Substitutions in a nanobody against a Cloacibacillus RelE/ParE family toxin

The nanobody covers a mostly helical surface of its target, a type II toxin-antitoxin system RelE/ParE family toxin from Cloacibacillus. The site runs along a helix bearing both acidic and nonpolar side chains, through a short loop and onto the next helix. All structures and effects on binding described here are computed from a model's assessment of the interface, and none is measured.

Target sequence: MGSFEVRFLEAALSDLEEITIYIATENKEAVKELHALIITRAKELSTLPYRGPKVPDEKISAMGFRYLSIGKYLIFYKTEKDTVFIHRILDGRRDYPWLF

Starting nanobody: QWQLVESGGGLVQAGGSLRLSCTASGFTVSTNAMGWYRQTAGNEREWVAFILSSGGIRYADSVKGRFTISRDNAKNTVYLQMNSLKPEDTAVYYCAALDRRDLTQFHWGQGTPVTVSS

A model of the two together, with the target as the first chain:
Amino acid sequence: MGSFEVRFLEAALSDLEEITIYIATENKEAVKELHALIITRAKELSTLPYRGPKVPDEKISAMGFRYLSIGKYLIFYKTEKDTVFIHRILDGRRDYPWLF
Amino acid sequence: QWQLVESGGGLVQAGGSLRLSCTASGFTVSTNAMGWYRQTAGNEREWVAFILSSGGIRYADSVKGRFTISRDNAKNTVYLQMNSLKPEDTAVYYCAALDRRDLTQFHWGQGTPVTVSS
């Protein structure tokens, strides 16, 4: 069983906090479901760290980033040695290359 | 056990100011996202202002330029300075902490009513 540790970087935790604060004014259950999906999909990377497609932006892809999609959100991650680092969790409709 | 106690609400005329306080116990305000929501009768709570765990500050568009959030780590307290108050700011204001251990769990104070008369 190949196993990578999955870690959320501070920027990703702050992204998640901001999403939570924004959504919680509308639907607390949607927040719980989103968080559970994010955690579940991130944990899958412990055994399949390269399953996410490369980010289509040339600059971001050259930095080694891949992503997972969950609804309108993209989870941007990079694998280094035995660890998958979750870098950002951003609304995919944003111009996210400027946020890197 | 996490507790949040709000104070500073009351009745104020339009154009006036109030300062809300939220004192936390059982956890440290500097390590969690902390802020304020408000709720009017018949509506869902809406966020007002937050200090993220990174230190970043966010305001709802409706209060930018009028409200200021701050914290005093030594007193384990978060403040909301509300200036240029409008009747539309009338609500029950709730202090909230987003639990860093489980980012789906908010901890709430009891709420402090603010009434802005025209």

In the starting complex, the binder's CDR2 loop meets target E17, E18 and I21, and its framework meets target I21 and T25. Its CDR3 loop reaches from target E10 to H35. Each candidate is built on the best design so far, called the baseline, and compared with it. Residues belong to the binder unless identified as the target's.

Candidate 1 places S54D in CDR2, where the serine only grazes target S14. Predicted binding is essentially unchanged. The aspartate forms a hydrogen bond to target S14, which may do little more than replace a bond to water.

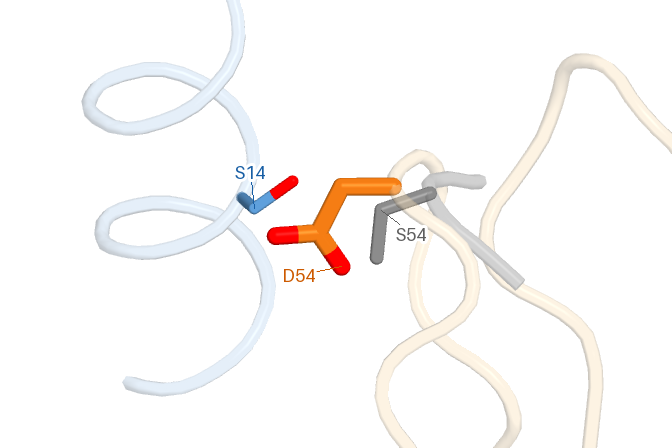
S54D beside target S14, with the old side chain gray, the new one orange and the target blue. The close-ups each come from a single predicted structure, whose polar contacts are dashed; a bond that most other predictions lack is treated as absent in the text.

Candidate 2, S53F, replaces a CDR2 serine that hydrogen bonds to target E17 through both backbone and side chain. The substitution is predicted to destabilize the complex. No reliable binding geometry emerges, but a plausible reason is that phenylalanine brings bulk to the carboxylate without a side-chain donor.

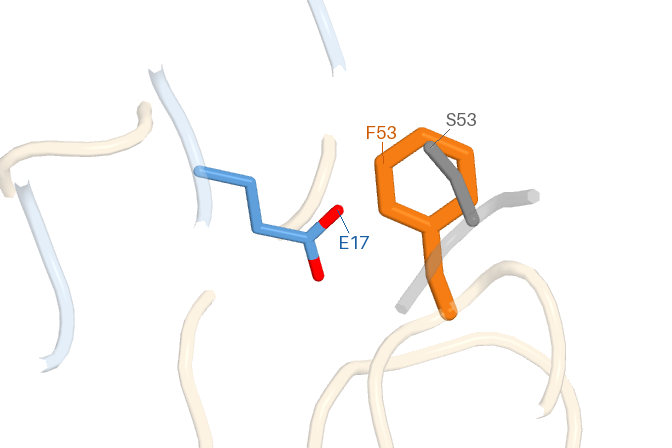
S53F beside target E17.

In candidate 3, L98K alters a CDR3 leucine that rests against target E17 and T20. This design is predicted to bind more weakly, and its placement is uncertain. Despite the nearby glutamate, partly burying a charge probably costs more than ion pairing could return.

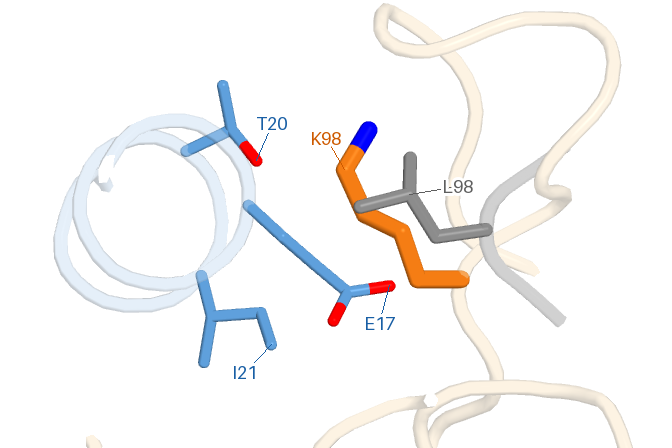
L98K with target E17, T20 and I21.

Candidate 4 carries T31D+A33G+S54N. In CDR1, T31 has no consistent partner and A33 lightly touches target E17, while S54 skims target S14. The combination is computed to be neutral. N54 hydrogen bonds to target S14 and binder L52 settles against target E17 and E18, but R100 loses its salt bridge to target E17. These changes may cancel.

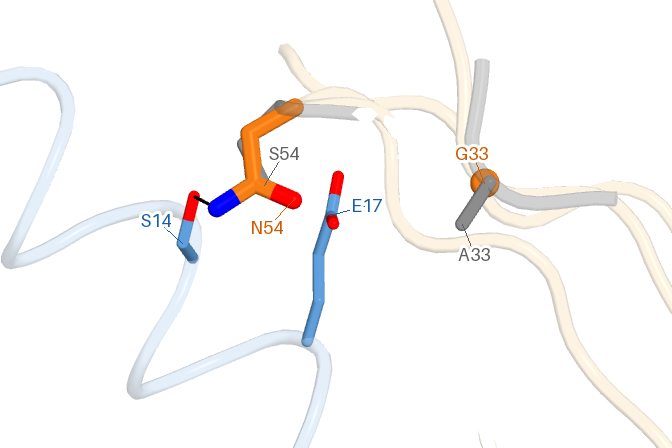
S54N and A33G with target S14 and E17.

Candidate 5 makes T104A+Q105L in CDR3, where T104 lies against target K32 and H35 and Q105 makes no lasting contact. The predicted stability of the complex stays about the same. A104 keeps both partners and adds a backbone hydrogen bond to target H35, while L105 remains unengaged. Threonine's branched side chain appears dispensable.

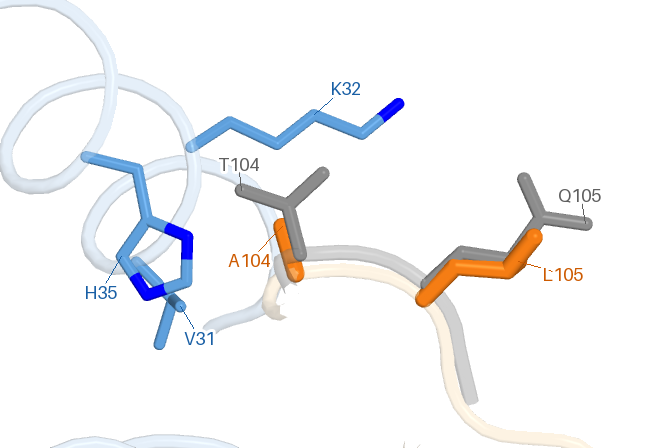
T104A+Q105L with target V31, K32 and H35.

Candidate 6 combines F50L+L52R+S54T in CDR2. F50 sits against target I21, L52 brushes target E17, E18 and I21, and S54 is marginally in contact with target S14. The set is computed to be strongly unfavorable, and yields no dependable structure. Losing the aromatic ring or placing a charge near target I21 could be responsible, but the effects cannot be separated.

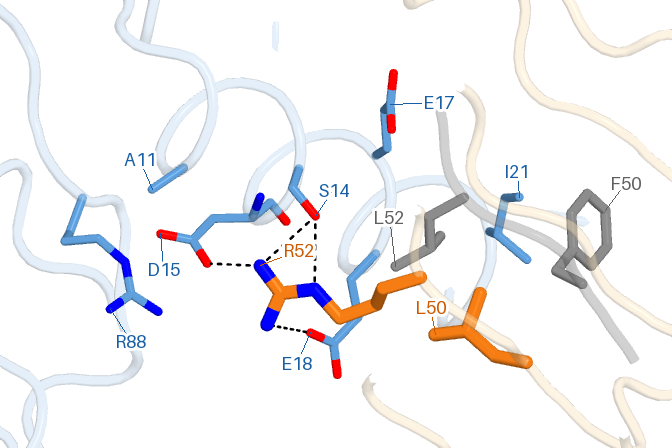
L52R and F50L with target residues including S14, E17, E18 and I21.

Candidate 7, F50V, changes only the phenylalanine that meets target I21. The nanobody is predicted to bind more weakly. Its new contacts cannot be assigned with confidence, though valine is probably too short to cover the isoleucine as the ring does.

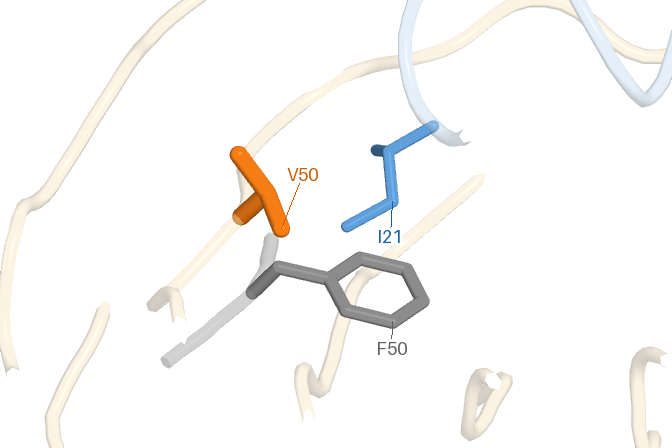
F50V beside target I21.

Candidate 8 introduces S53H at the serine bonded to target E17. No appreciable change in binding is predicted. Histidine hydrogen bonds to target E10 and E17 and lies against target S14 and E17, while framework W47 gains contact with target Y22. The contrast with phenylalanine suggests that a ring is acceptable here if it can hydrogen bond.

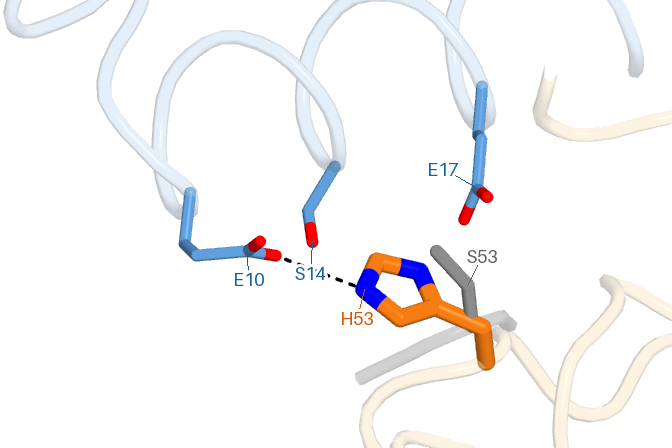
S53H with target E10, S14 and E17.

Candidate 9, S53D+F106I, changes the same serine along with a CDR3 phenylalanine that covers target T20 and A24. The pair is predicted to destabilize the complex severely, leaving the binding geometry unresolved. Repulsion between D53 and target E17 is a reasonable explanation, although F106I may contribute.

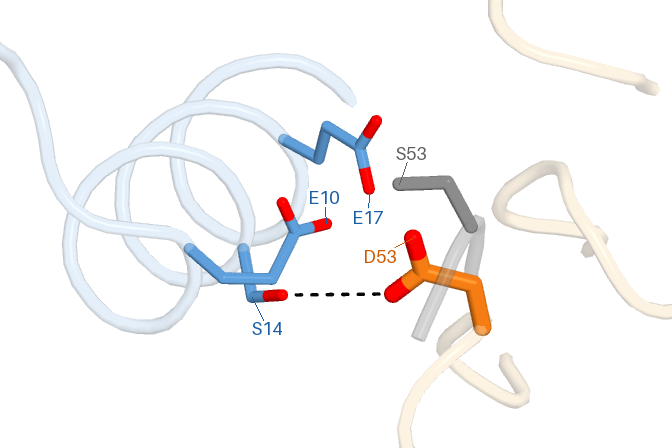
S53D with target E10, S14 and E17.

Candidate 10 carries F50T+S53R+R100Q. F50 and S53 contact target I21 and E17 respectively, while R100 in CDR3 forms salt bridges with target E10 and E17 and leans on target L13. The result is computed to be unfavorable, with no trustworthy pose. Loss of the F50 ring may matter, as F50V suggests, but no single cause is isolated. The starting design remains the baseline.

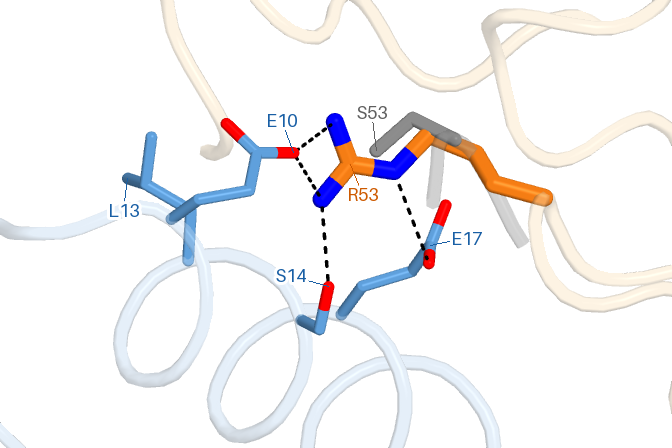
S53R with target E10, L13, S14 and E17.

In candidate 11, R100S+F106V replaces that salt-bridging arginine and the phenylalanine over target T20 and A24. This design is predicted to bind more tightly and becomes the baseline. S100 has no persistent contact and V106 only grazes target T20 and A24, but framework R45 now meets target T25 and L98 reaches target I21. Smaller side chains may let the nanobody seat better, though neither substitution can be credited alone.

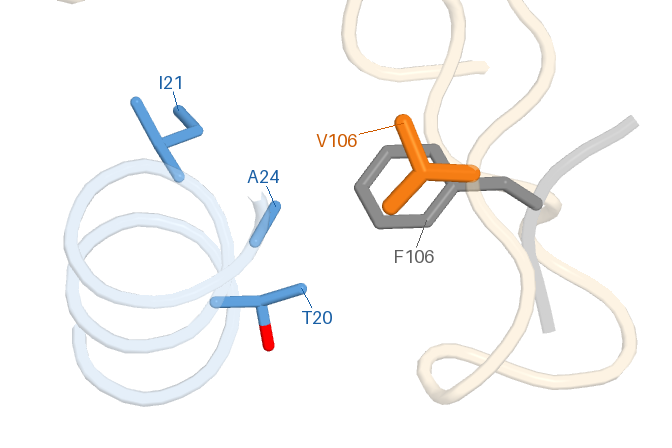
F106V with target T20, I21 and A24.

Candidate 12 adds S54Y+Q105W. In this baseline, S54 lightly touches target E10 and S14, and Q105 has no regular partner. Together the substitutions are predicted to destabilize the complex. Y54 lies against target E10 and L13 and W105 against target K28, while L103 loses contact with target E17. The added bulk may shift CDR3, but this pair does not show which ring matters.

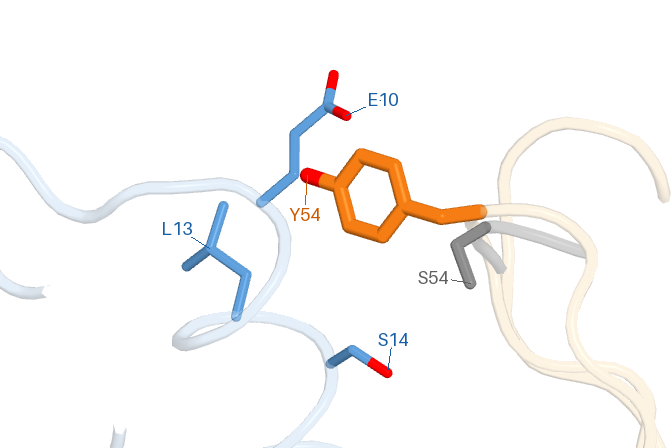
S54Y with target E10, L13 and S14.

Candidate 13, T104S, removes a methyl group from a residue now touching target V31, K32 and H35. The substitution is computed to be favorable and is carried forward. Serine stays against target K32 and H35 and gains a backbone hydrogen bond to the latter. Alanine makes that bond in candidate 5 without net benefit, so the hydroxyl or the different surrounding sequence may also matter.

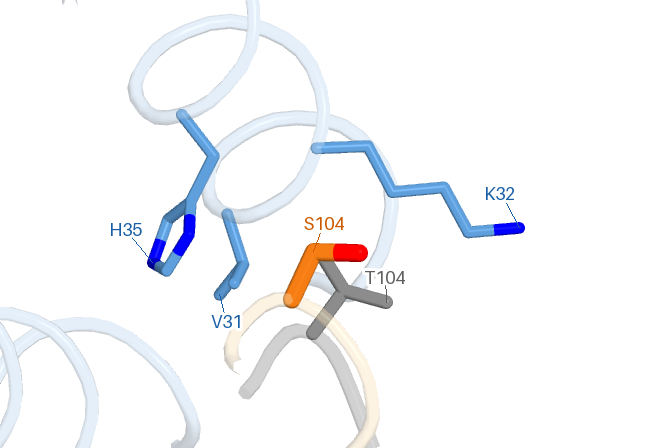
T104S with target V31, K32 and H35.

Candidate 14 applies L98V to the leucine that contacts target E17, T20 and I21. Valine is predicted to stabilize the complex and joins the baseline. Of those partners it keeps only target T20, while W47 gains contact with target Y22 and L103 gains a backbone hydrogen bond to target T20. A shorter side chain that is still nonpolar may let CDR3 approach the helix more closely.

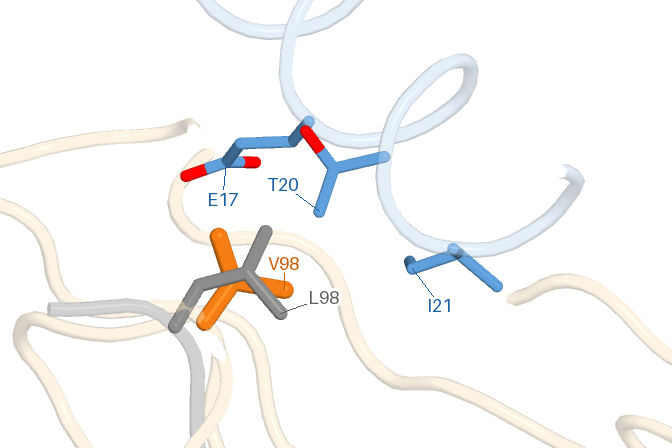
L98V with target E17, T20 and I21.

Candidate 15, L103W, replaces a CDR3 leucine that nestles against target L16 and E17 and makes that backbone bond to target T20. The design is predicted to bind much more weakly. Tryptophan retains the bond and contacts target L13, L16 and H35, but framework Y37 loses its packing against target I21. The indole may be too large for this spot between the helices, displacing other parts of the nanobody.

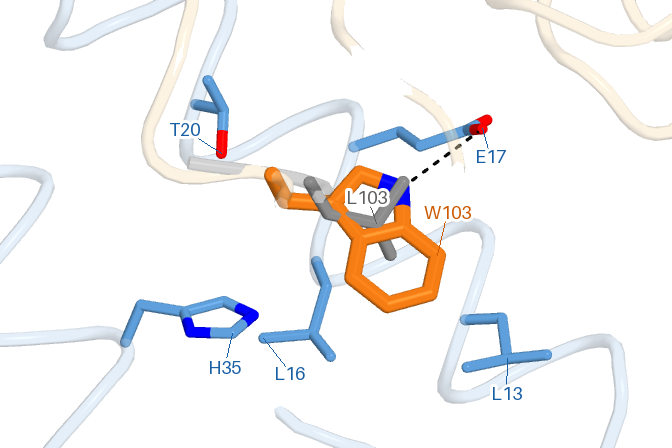
L103W with target L13, L16, E17, T20 and H35.

Candidate 16 makes S54Y alone, at a serine that skims target S14. The computed effect is negligible, and the baseline stands. Tyrosine again meets target E10 and L13, R45 adds a backbone hydrogen bond to target T25, and V98 reaches target I21. This tolerance points toward Q105W as the liability in candidate 12, although the baselines differ.

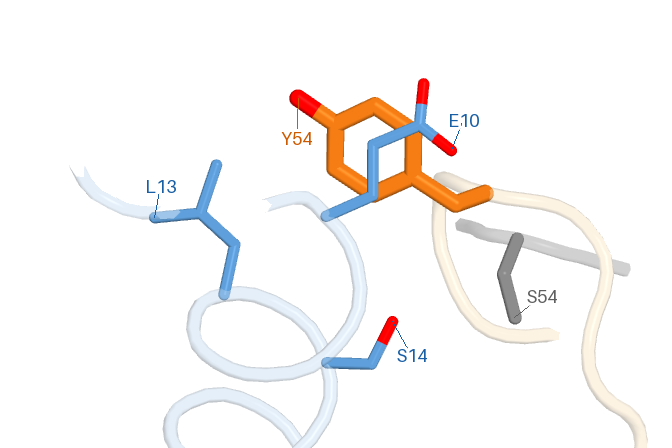
S54Y with target E10, L13 and S14.

Candidate 17 puts R58H in CDR2, where arginine forms a salt bridge with target E18. Predicted affinity holds about level, and the substitution is not retained. Histidine makes only glancing contact with target E18 and Y22, which suggests that the salt bridge contributes little net stability.

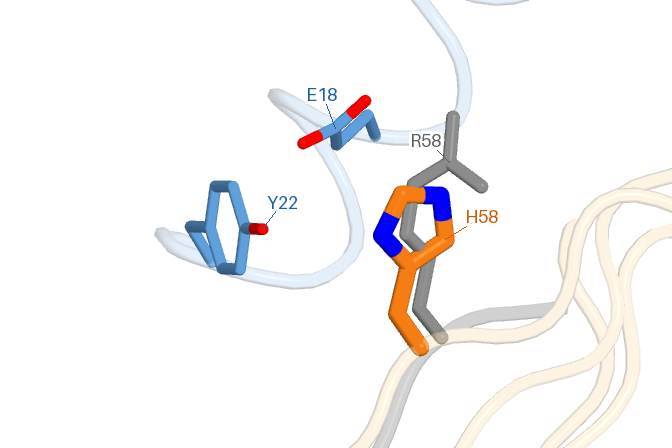
R58H with target E18 and Y22.

Candidate 18 is V98L+Q105K. V98 rests on target T20, and Q105 now brushes target K28 and K32. The pair is computed to be unfavorable. Leucine again contacts target E17, T20 and I21, while K105 finds no stable partner. The L103 backbone bond to target T20 disappears, as do the contacts of W47 with target Y22 and S104 with target V31. Undoing L98V probably contributes, and the target lysines may also repel K105.

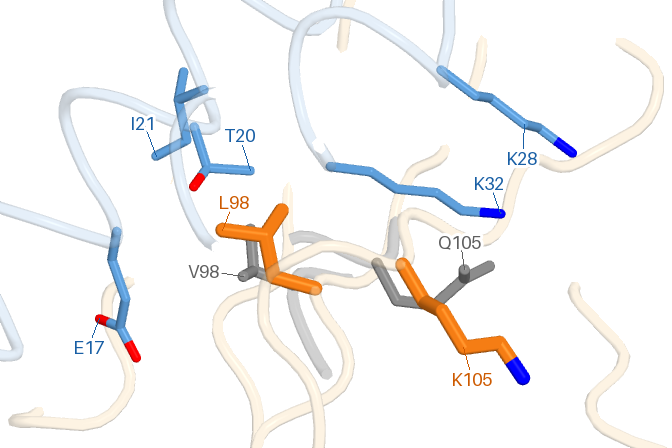
V98L+Q105K with target E17, T20, I21, K28 and K32.

Candidate 19 combines A33G+S54N+R58N. Here A33 lies against target E17, S54 grazes target S14, and R58 pairs with target E18. The combination is predicted to stabilize the complex and is adopted. G33 makes a backbone hydrogen bond to target E17, N54 bonds to target S14, and N58 lightly touches target Y22. F50 extends onto target E18 and Y22 and L52 onto target E17, while S104 loses target V31. Less bulk at positions 33 and 58 may let CDR2 lie closer to the helix, but the individual contributions are unknown.

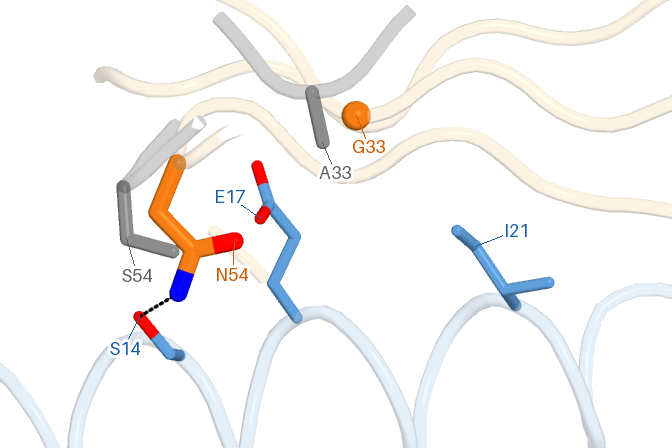
A33G and S54N with target S14, E17 and I21.

Candidate 19 is the best design overall. It carries A33G+S54N+R58N+L98V+R100S+T104S+F106V, has a confidently modelled interface, and is predicted to bind far more tightly than the starting nanobody.

Final nanobody: QWQLVESGGGLVQAGGSLRLSCTASGFTVSTNGMGWYRQTAGNEREWVAFILSNGGINYADSVKGRFTISRDNAKNTVYLQMNSLKPEDTAVYYCAAVDSRDLSQVHWGQGTPVTVSS

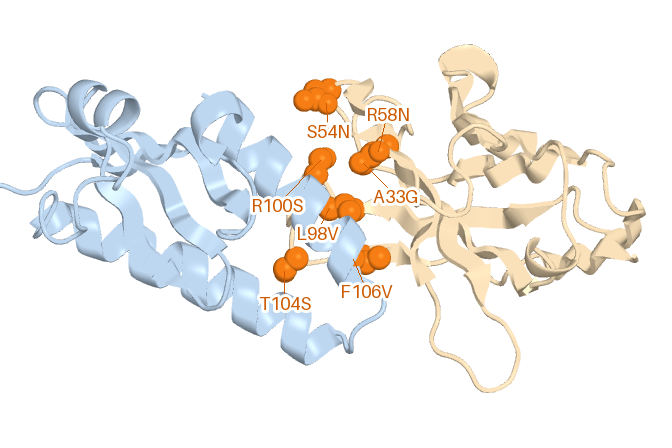
The whole final complex, with the target pale blue, the binder pale orange and side chains that differ from the start shown as orange spheres.

The predictions favor a binder that covers target I21 and Y22 with the aromatic group of Y37, W47 and F50, and meets target E17 with uncharged hydrogen bond donors, here S53 and the G33 backbone. In CDR3 they favor compact residues: valine at 98 against target T20, leucine rather than tryptophan at 103 against target L13 and L16, and serine at 104 against target K32 and H35. Small residues at 100 and 106 are favored as a pair, and G33, N54 and N58 as a set.

Although this surface is acidic, the predictions do not require salt bridges from positions 58 or 100, and position 54 accepts varied side chains with little effect when changed alone. They argue against shrinking F50, putting phenylalanine at 53, placing lysine at 98 or adding bulk at 103, and less certainly against a charge at 53 or tryptophan or lysine at 105. Overall, they favor a close fit to the helices, with aromatic cover on the nonpolar patch and modest side chains around it.